Scientist: The target is a hemerythrin-like domain-containing protein from Bacteroidota: MEGTEIYQIMEKIRWKKEYSSGLNYLDNHRRNYLEIVNELIDIINRKNSTTRLPIVFHRLGFYIEDYFAKKEMAIRDSPTIQLSDYKKEHQRLTGRINEFQEQFRRGDKEICQEMADFMIRWFEEYITRFGPEAPDYMRSKGFE

The starting binder is a nanobody: EVQLVESGGGLVQAGGSLRLSCVASGITIRNTLLAWYRQPPGNERDWVATIEGKFGSYADSVKGRFTVSRDNAKNTLYLQMNSLEPEDTATYYCWDYKRDIWGQGTLVTVSS

Here is the predicted structure of the unmutated complex.
Amino acid sequence: MEGTEIYQIMEKIRWKKEYSSGLNYLDNHRRNYLEIVNELIDIINRKNSTTRLPIVFHRLGFYIEDYFAKKEMAIRDSPTIQLSDYKKEHQRLTGRINEFQEQFRRGDKEICQEMADFMIRWFEEYITRFGPEAPDYMRSKGFE
Amino acid sequence: EVQLVESGGGLVQAGGSLRLSCVASGITIRNTLLAWYRQPPGNERDWVATIEGKFGSYADSVKGRFTVSRDNAKNTLYLQMNSLEPEDTATYYCWDYKRDIWGQGTLVTVSS
Repeated sequence: MEGTEIYQIMEKIRWKKEYSSGLNYLDNHRRNYLEIVNELIDIINRKNSTTRLPIVFHRLGFYIEDYFAKKEMAIRDSPTIQLSDYKKEHQRLTGRINEFQEQFRRGDKEICQEMADFMIRWFEEYITRFGPEAPDYMRSKGFE
Repeated sequence: EVQLVESGGGLVQAGGSLRLSCVASGITIRNTLLAWYRQPPGNERDWVATIEGKFGSYADSVKGRFTVSRDNAKNTLYLQMNSLEPEDTATYYCWDYKRDIWGQGTLVTVSS
């Protein structure tokens, strides 16, 4: 190939030890979230067509509806966990994803980099902000 | 060995209806993510609809007119297309997300 085109490759997100909550239930959901980010990275790197972006939004919708509701319910009765803090962060993700989806519907297909950057930052801030109180409580209720 | 085979395309007048079928072999479609795409003549392939479990999503251009569904016993994905418009003219493809497998397509032509 005689091209002079040079572009940056965004690295896929690999699971890191610090991403673990110590609870398999939560870690499986965290892995699923990162898989969705990596689907988006494959689009950014042109390994997959932007025609797969609706699939990313479909998977995010399913993830948000299933996981956030179940986690919030699982910790609802804790005497020490501030549920409203979790709900606020969950809504922050959901709200921003809805904005990206609306941009895509209007024809803006150049949202992938900003979306991936946001999703990664949100994930890292979320797991850093909240300590072991939710996974410990969930374990005491029989989650593994 | 995994195959997706679309059928049900044809010529239809504007305002009419068609039902497309996608028969899967070598996989079980229960609770898998499946999608319909279409490629208008001379254009790129565009997303139409996705189904996973009972959860479906649709492109704005077809919302309210098209319905995606499946029959697990027949291992078949369906696309019911109502109120067809000339702009719906395209080759329609069935797609399996997990395996990244496409059918060969079925042509739908909507005449005015």

How does it sit on the target?

Colleague: None of these binders has been made or tested, so structures and binding effects alike are predictions. Numbering is sequential along each chain, not by an antibody scheme.

The nanobody covers a helical surface. Its L33, T50, W95 and Y97 gather around target I55, while its T50, E52, F55 and S57 meet target H58. Binder Y97 hydrogen-bonds to target E39 and R59, and binder D100 forms a salt bridge with target R52. From the framework, Y37 and W47 rest on target T51 and P54 respectively.

Scientist: Does Y97W, in the binder's CDR3, help or hurt?

Colleague: Neither, by prediction. Tryptophan still lies against target E39, I55 and R59, keeping the hydrogen bond to E39 but losing that to R59. Another large aromatic seems acceptable here. The working design keeps Y97.

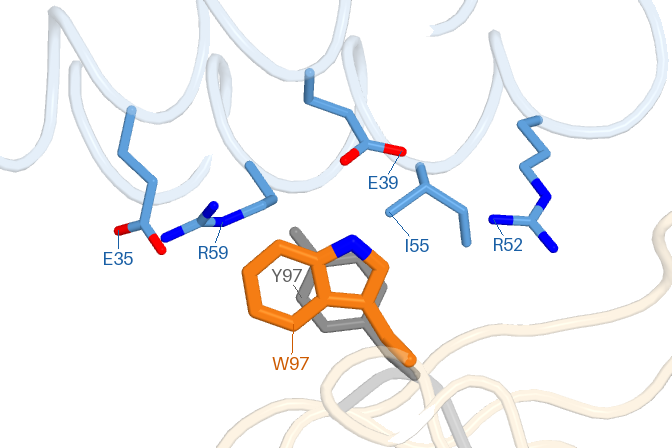
Y97W near target E39, I55 and R59, with the old side chain gray, the new one orange and target residues blue. These views use one predicted model apiece and draw its polar contacts as dashes; the text goes by what most predictions agree on, which may be fewer bonds.

Scientist: How does F55S, in CDR2, alter the interaction?

Colleague: The predicted interaction is diminished. Phenylalanine rests against target H58, which the short serine hardly reaches, so the cost is probably lost ring contact.

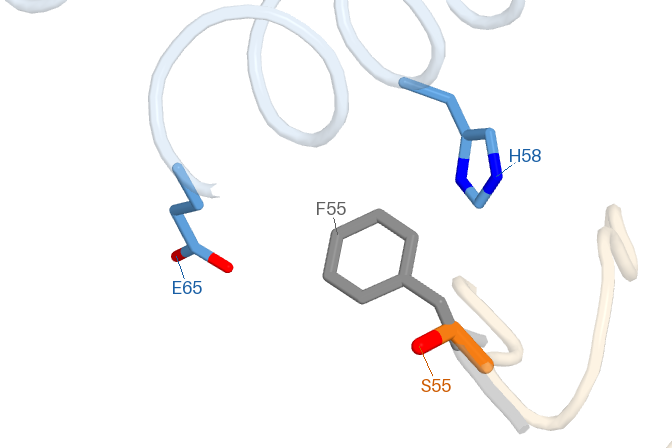
F55S beside target H58 and E65.

Scientist: Could you check whether S57R, also in CDR2, gives the target a stronger partner?

Colleague: No, a far weaker one is predicted. Serine hydrogen-bonds to target H58; arginine leans on that residue and bonds to its backbone. Elsewhere, binder E52 gains a salt bridge to target R59, while binder Y97 loses its hydrogen bond there. The long side chain may shift the fit unfavorably despite the new contacts.

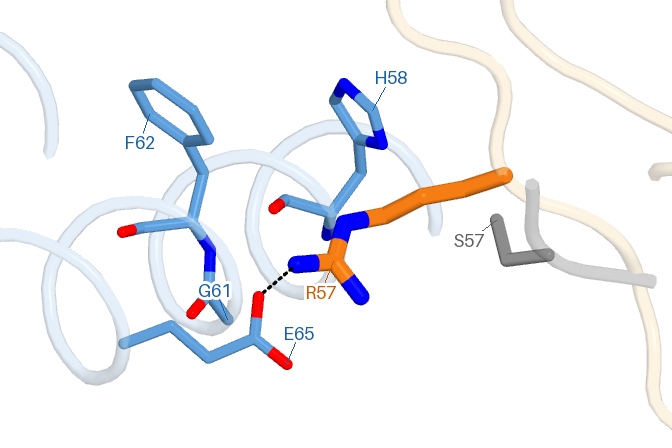
S57R with target H58, G61, F62 and E65.

Scientist: Does E52Q/F55Y/R99T bring about stronger binding than the working design?

Colleague: Yes, stronger binding is predicted, and this candidate becomes the working design. In CDR2, Q52 keeps the hydrogen bond to target H58 and adds contact with F62, while Y55 extends from target H58 to G61 and F62. CDR3 position 99 has no lasting contact before or after. Broader coverage of the helix may explain the gain, but no single edit can take the credit.

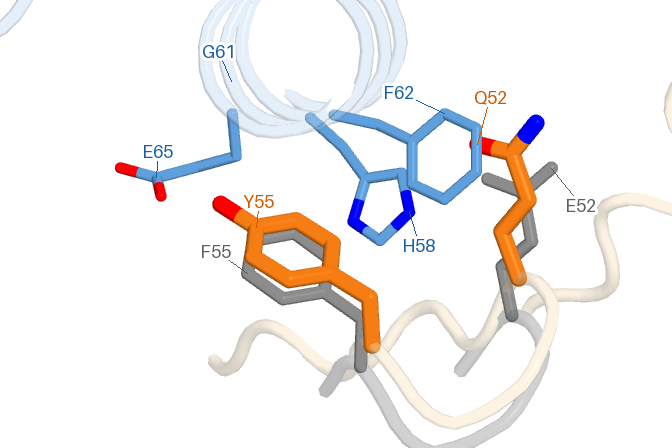
F55Y and E52Q with target H58, G61 and F62.

Scientist: Is it correct that G56I, in CDR2, outperforms the working design?

Colleague: It does in predicted binding, and the edit is carried forward. Both residues only graze target H58, so their contacts don't explain it. Replacing flexible glycine might steady the loop.

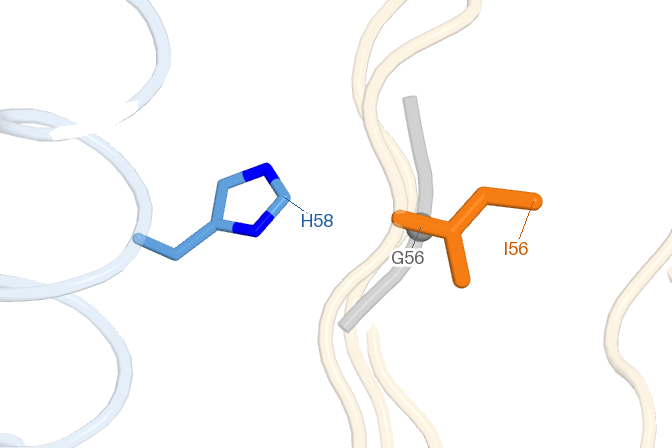
G56I beside target H58.

Scientist: After L33I/Y55N/Y97T, does binding go down?

Colleague: Yes, predicted binding falls. In CDR1, L33 touches target I55, H58 and R59, whereas isoleucine reaches only R59. Binder Y55 by now spans target H58, G61, F62 and E65; asparagine retains only F62. Binder T97 touches only target I55, losing the hydrogen bonds to E39 and R59. The thinner packing probably costs, though the edits can't be separated.

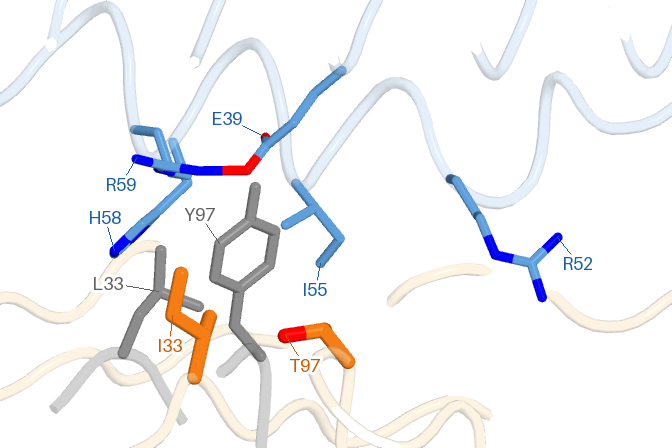
Y97T and L33I with target E39, I55, H58 and R59.

Scientist: Does L33D/T50V/Y97R help or hurt?

Colleague: It hurts predicted binding badly, and no reliable placement emerges. Binder L33 and Y97, which cover hydrophobic target I55, both become charged, and the new arginine would lie near target R59. In CDR2, valine removes the T50 hydroxyl while keeping a similar shape. The charges are plausible culprits.

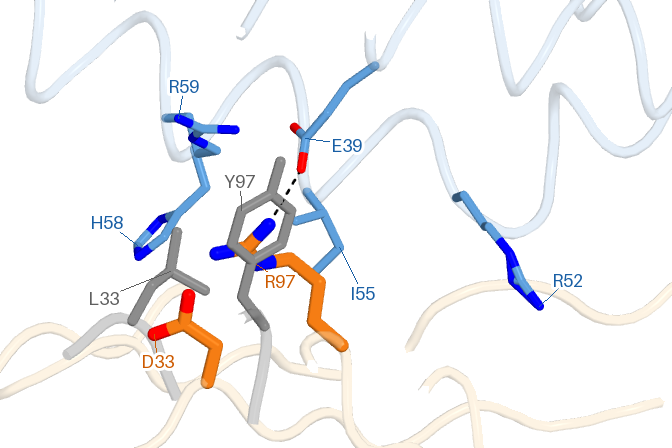
Y97R and L33D with target E39, I55 and R59.

Scientist: How does Q52I/S57L/D100S change the interaction?

Colleague: It is greatly diminished in the prediction, leaving the new contacts uncertain. Leucine's side chain cannot replace serine's hydrogen bond to target H58, and serine cannot replace the CDR3 salt bridge to target R52. Isoleucine also puts a branched, nonpolar group where glutamine meets target H58 and F62. Any of these could contribute.

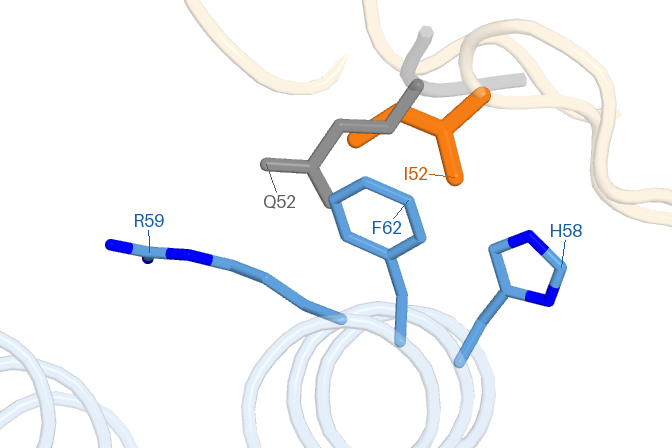
Q52I with target H58, R59 and F62.

Scientist: Would L33Q/Y97G/D100E give the target a stronger partner?

Colleague: No, a much weaker one is expected, with no dependable bound arrangement. Glycine removes the ring lying across target E39, I55 and R59, and glutamine makes the leucine site polar. Glutamate keeps the charge that pairs with target R52, but is longer. Lost hydrophobic cover is a reasonable guess.

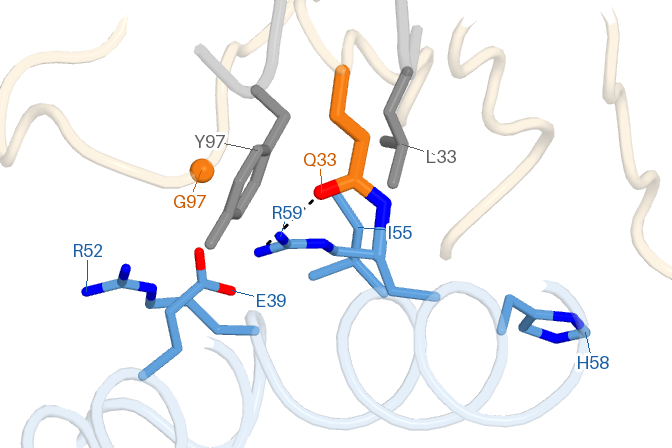
L33Q and Y97G with target E39, I55 and R59.

Scientist: Does L33R/T50Q/Y97H produce stronger binding?

Colleague: No, computed binding weakens sharply, and the candidate's position is unclear. The original residues all touch target I55, and their replacements would make its surroundings more polar. Arginine might also be repelled by target R59.

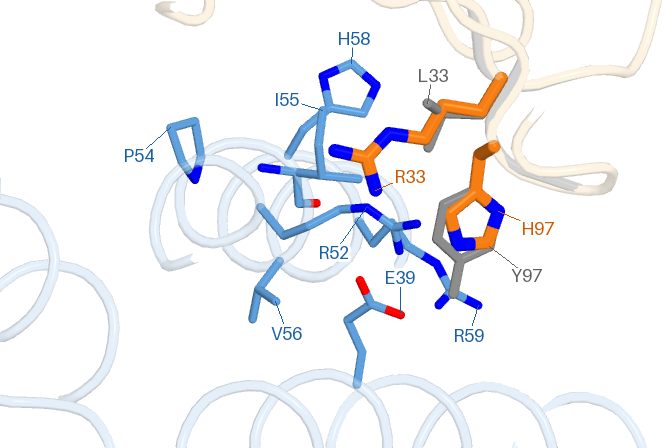
Y97H and L33R, overlaid on the earlier design's pose, with target E39, I55, H58 and R59.

Scientist: Is it fair to say W95G, in CDR3, outperforms the working design?

Colleague: No, it is predicted to underperform by a wide margin. Tryptophan presses against target R52 and I55, while glycine makes no stable contact. Binder Y97 picks up target R52 but loses its hydrogen bond to R59, and binder K98 gains a salt bridge to target E35. These rearrangements apparently cannot replace the large ring.

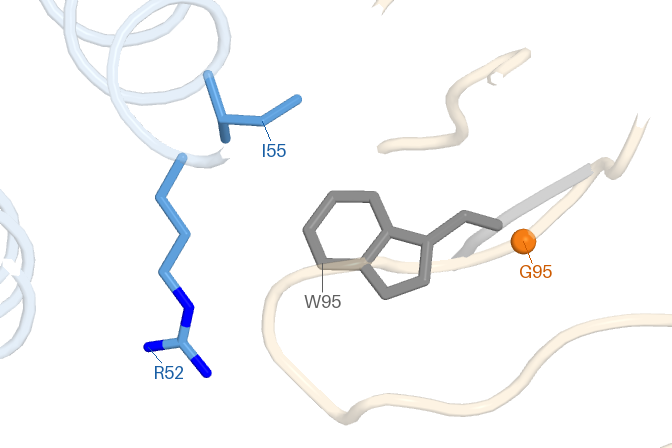
W95G beside target R52 and I55.

Scientist: With T50W/S57Y/W95D, does binding drop?

Colleague: Yes, steeply in the prediction, and no trustworthy pose remains. Large rings replace small residues beside target H58, possibly crowding it, while aspartate replaces the ring against target R52 and I55. Given W95G, losing that ring could be enough.

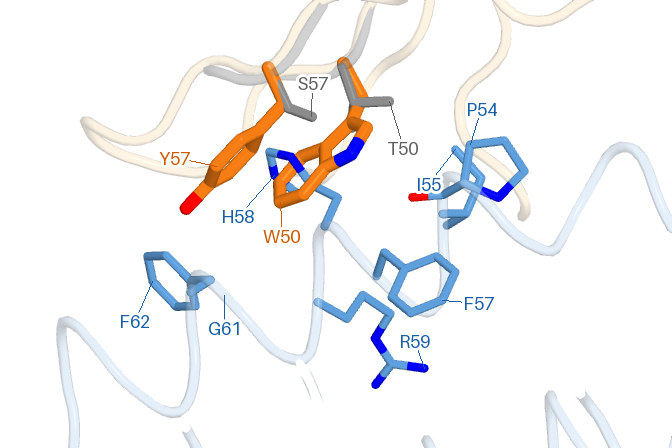
T50W and S57Y, overlaid on the earlier design's pose, with target I55, H58 and F62.

Scientist: Does Y55F help or hurt?

Colleague: Neither; predicted binding is about equal, and Y55 stays. Phenylalanine covers the same target residues, H58, G61, F62 and E65. This suggests the ring matters more than the hydroxyl, consistent with the earlier loss from serine.

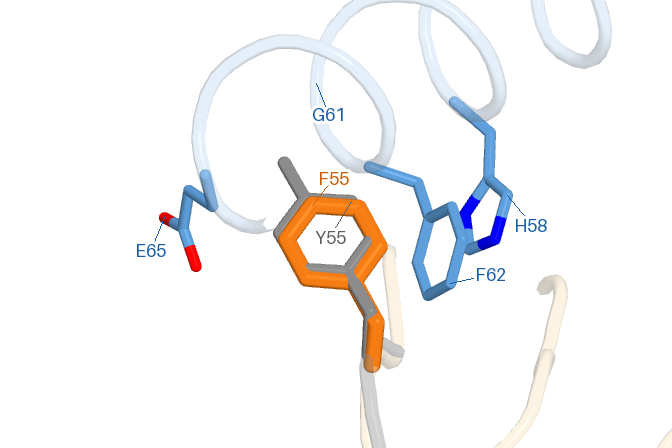
Y55F with target H58, G61, F62 and E65.

Scientist: What does Q52P do to the interaction?

Colleague: The modelled interaction is much diminished. Glutamine lies against target H58 and F62, but the proline candidate cannot be placed reliably. Proline restricts the backbone and lacks an amide hydrogen, so it may distort CDR2.

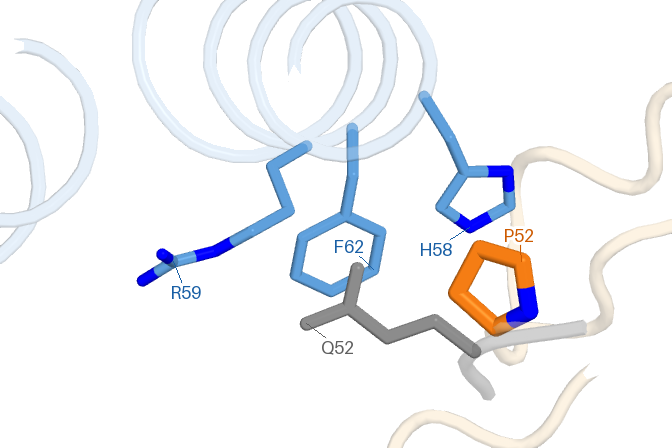
Q52P, overlaid on the earlier design's pose, with target H58, R59 and F62.

Scientist: Can you check whether I56T/S57A/Y97E makes a stronger partner?

Colleague: It makes a far weaker one by prediction, with unresolved contacts. Alanine lacks the hydroxyl that bonds to target H58, and glutamate trades an aromatic ring for a negative charge near target E39. Threonine may also undo some of the benefit of binder I56. Their separate shares are unknown.

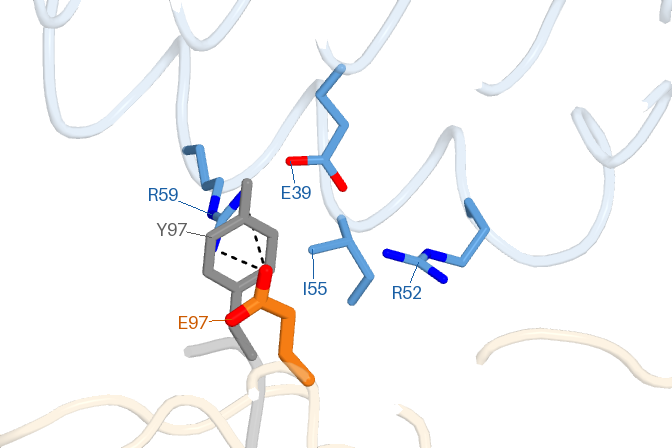
Y97E with target E39, R52, I55 and R59.

Scientist: Does R30K/Q52E/K54R bring stronger binding?

Colleague: No, predicted binding roughly matches the working design, which stays unchanged. Position 30 in CDR1 and position 54 in CDR2 remain positive and make no persistent target contact. Binder E52 touches target H58 and F62 as glutamine does, and adds a hydrogen bond to H58 that Q52 lacks in the current design. Either side chain seems to fit.

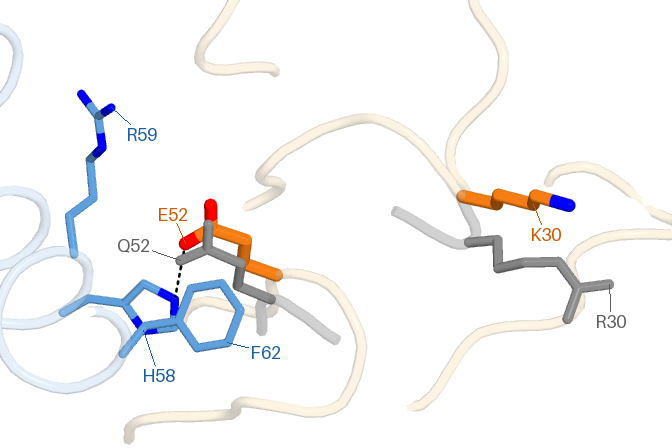
Q52E and R30K with target H58, R59 and F62.

Scientist: Is it correct that L33D alone outperforms the working design?

Colleague: No, its predicted binding is far poorer, without a convincing pose. Leucine nestles against target I55, H58 and R59. Burying aspartate there would probably cost more in lost hydration than attraction to R59 repays. This edit alone could account for the L33D/T50V/Y97R result, though that doesn't clear the others.

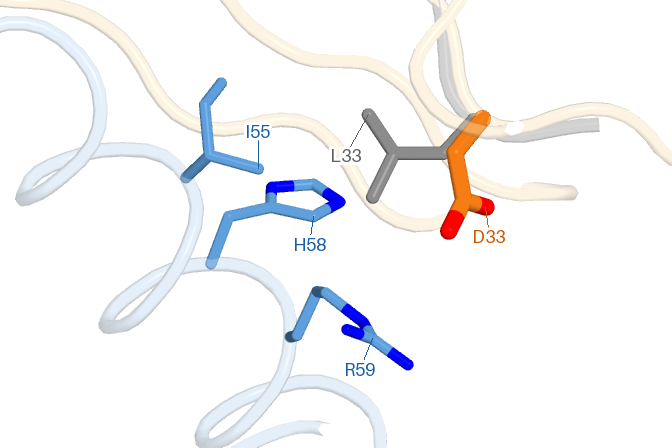
L33D, overlaid on the earlier design's pose, with target I55, H58 and R59.

Scientist: After Q52I alone, does binding go down?

Colleague: Yes, computed binding falls a long way, and the binder's placement becomes uncertain. Glutamine and glutamate both reach target H58 and F62 with a flexible, polar-tipped chain. Isoleucine branches near the backbone and has no polar tip, so shape or polarity could be responsible.

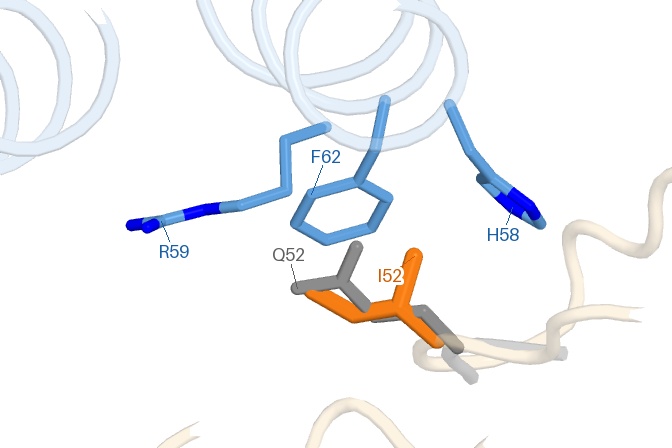
Q52I beside target H58, R59 and F62.

Scientist: Which design is best overall?

Colleague: The one carrying E52Q/F55Y/G56I/R99T, which has a confidently modelled interface and is predicted to bind far better than the start: EVQLVESGGGLVQAGGSLRLSCVASGITIRNTLLAWYRQPPGNERDWVATIQGKYISYADSVKGRFTVSRDNAKNTLYLQMNSLEPEDTATYYCWDYKTDIWGQGTLVTVSS

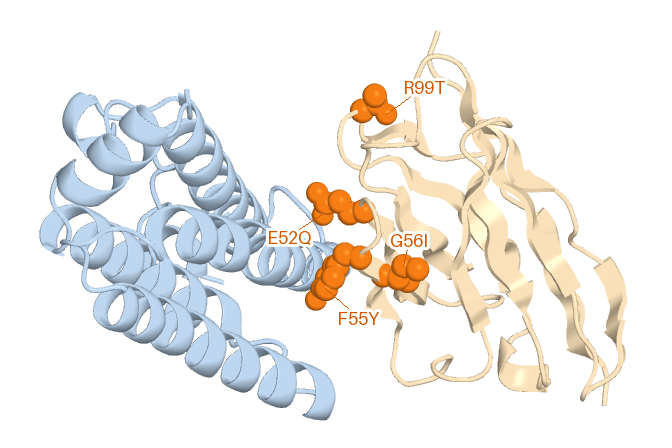
The final complex, with the target pale blue, the binder pale orange and side chains that differ from the start as orange spheres.

Scientist: What does this target want from a binder?

Colleague: Around target I55, the predictions favor hydrophobic cover: leucine at binder position 33, tryptophan at 95, and at 97 a large aromatic that can hydrogen-bond to target E39. Along target H58 and F62, they favor glutamine or glutamate at binder position 52, tyrosine or phenylalanine at 55, and a small hydrogen-bonding serine at 57. Isoleucine beats glycine at 56, despite scant contact.

The best design also keeps T50 and the framework contacts of Y37 and W47, with salt bridges from binder D100 to target R52 and binder D60 to target R105, though no candidate isolates their value.

The predictions argue against aspartate at binder position 33, isoleucine or proline at 52, arginine at 57, and removing the ring at 55 or 95. Losing the large aromatic at 97 also looks unfavorable, but that evidence comes only from combined edits.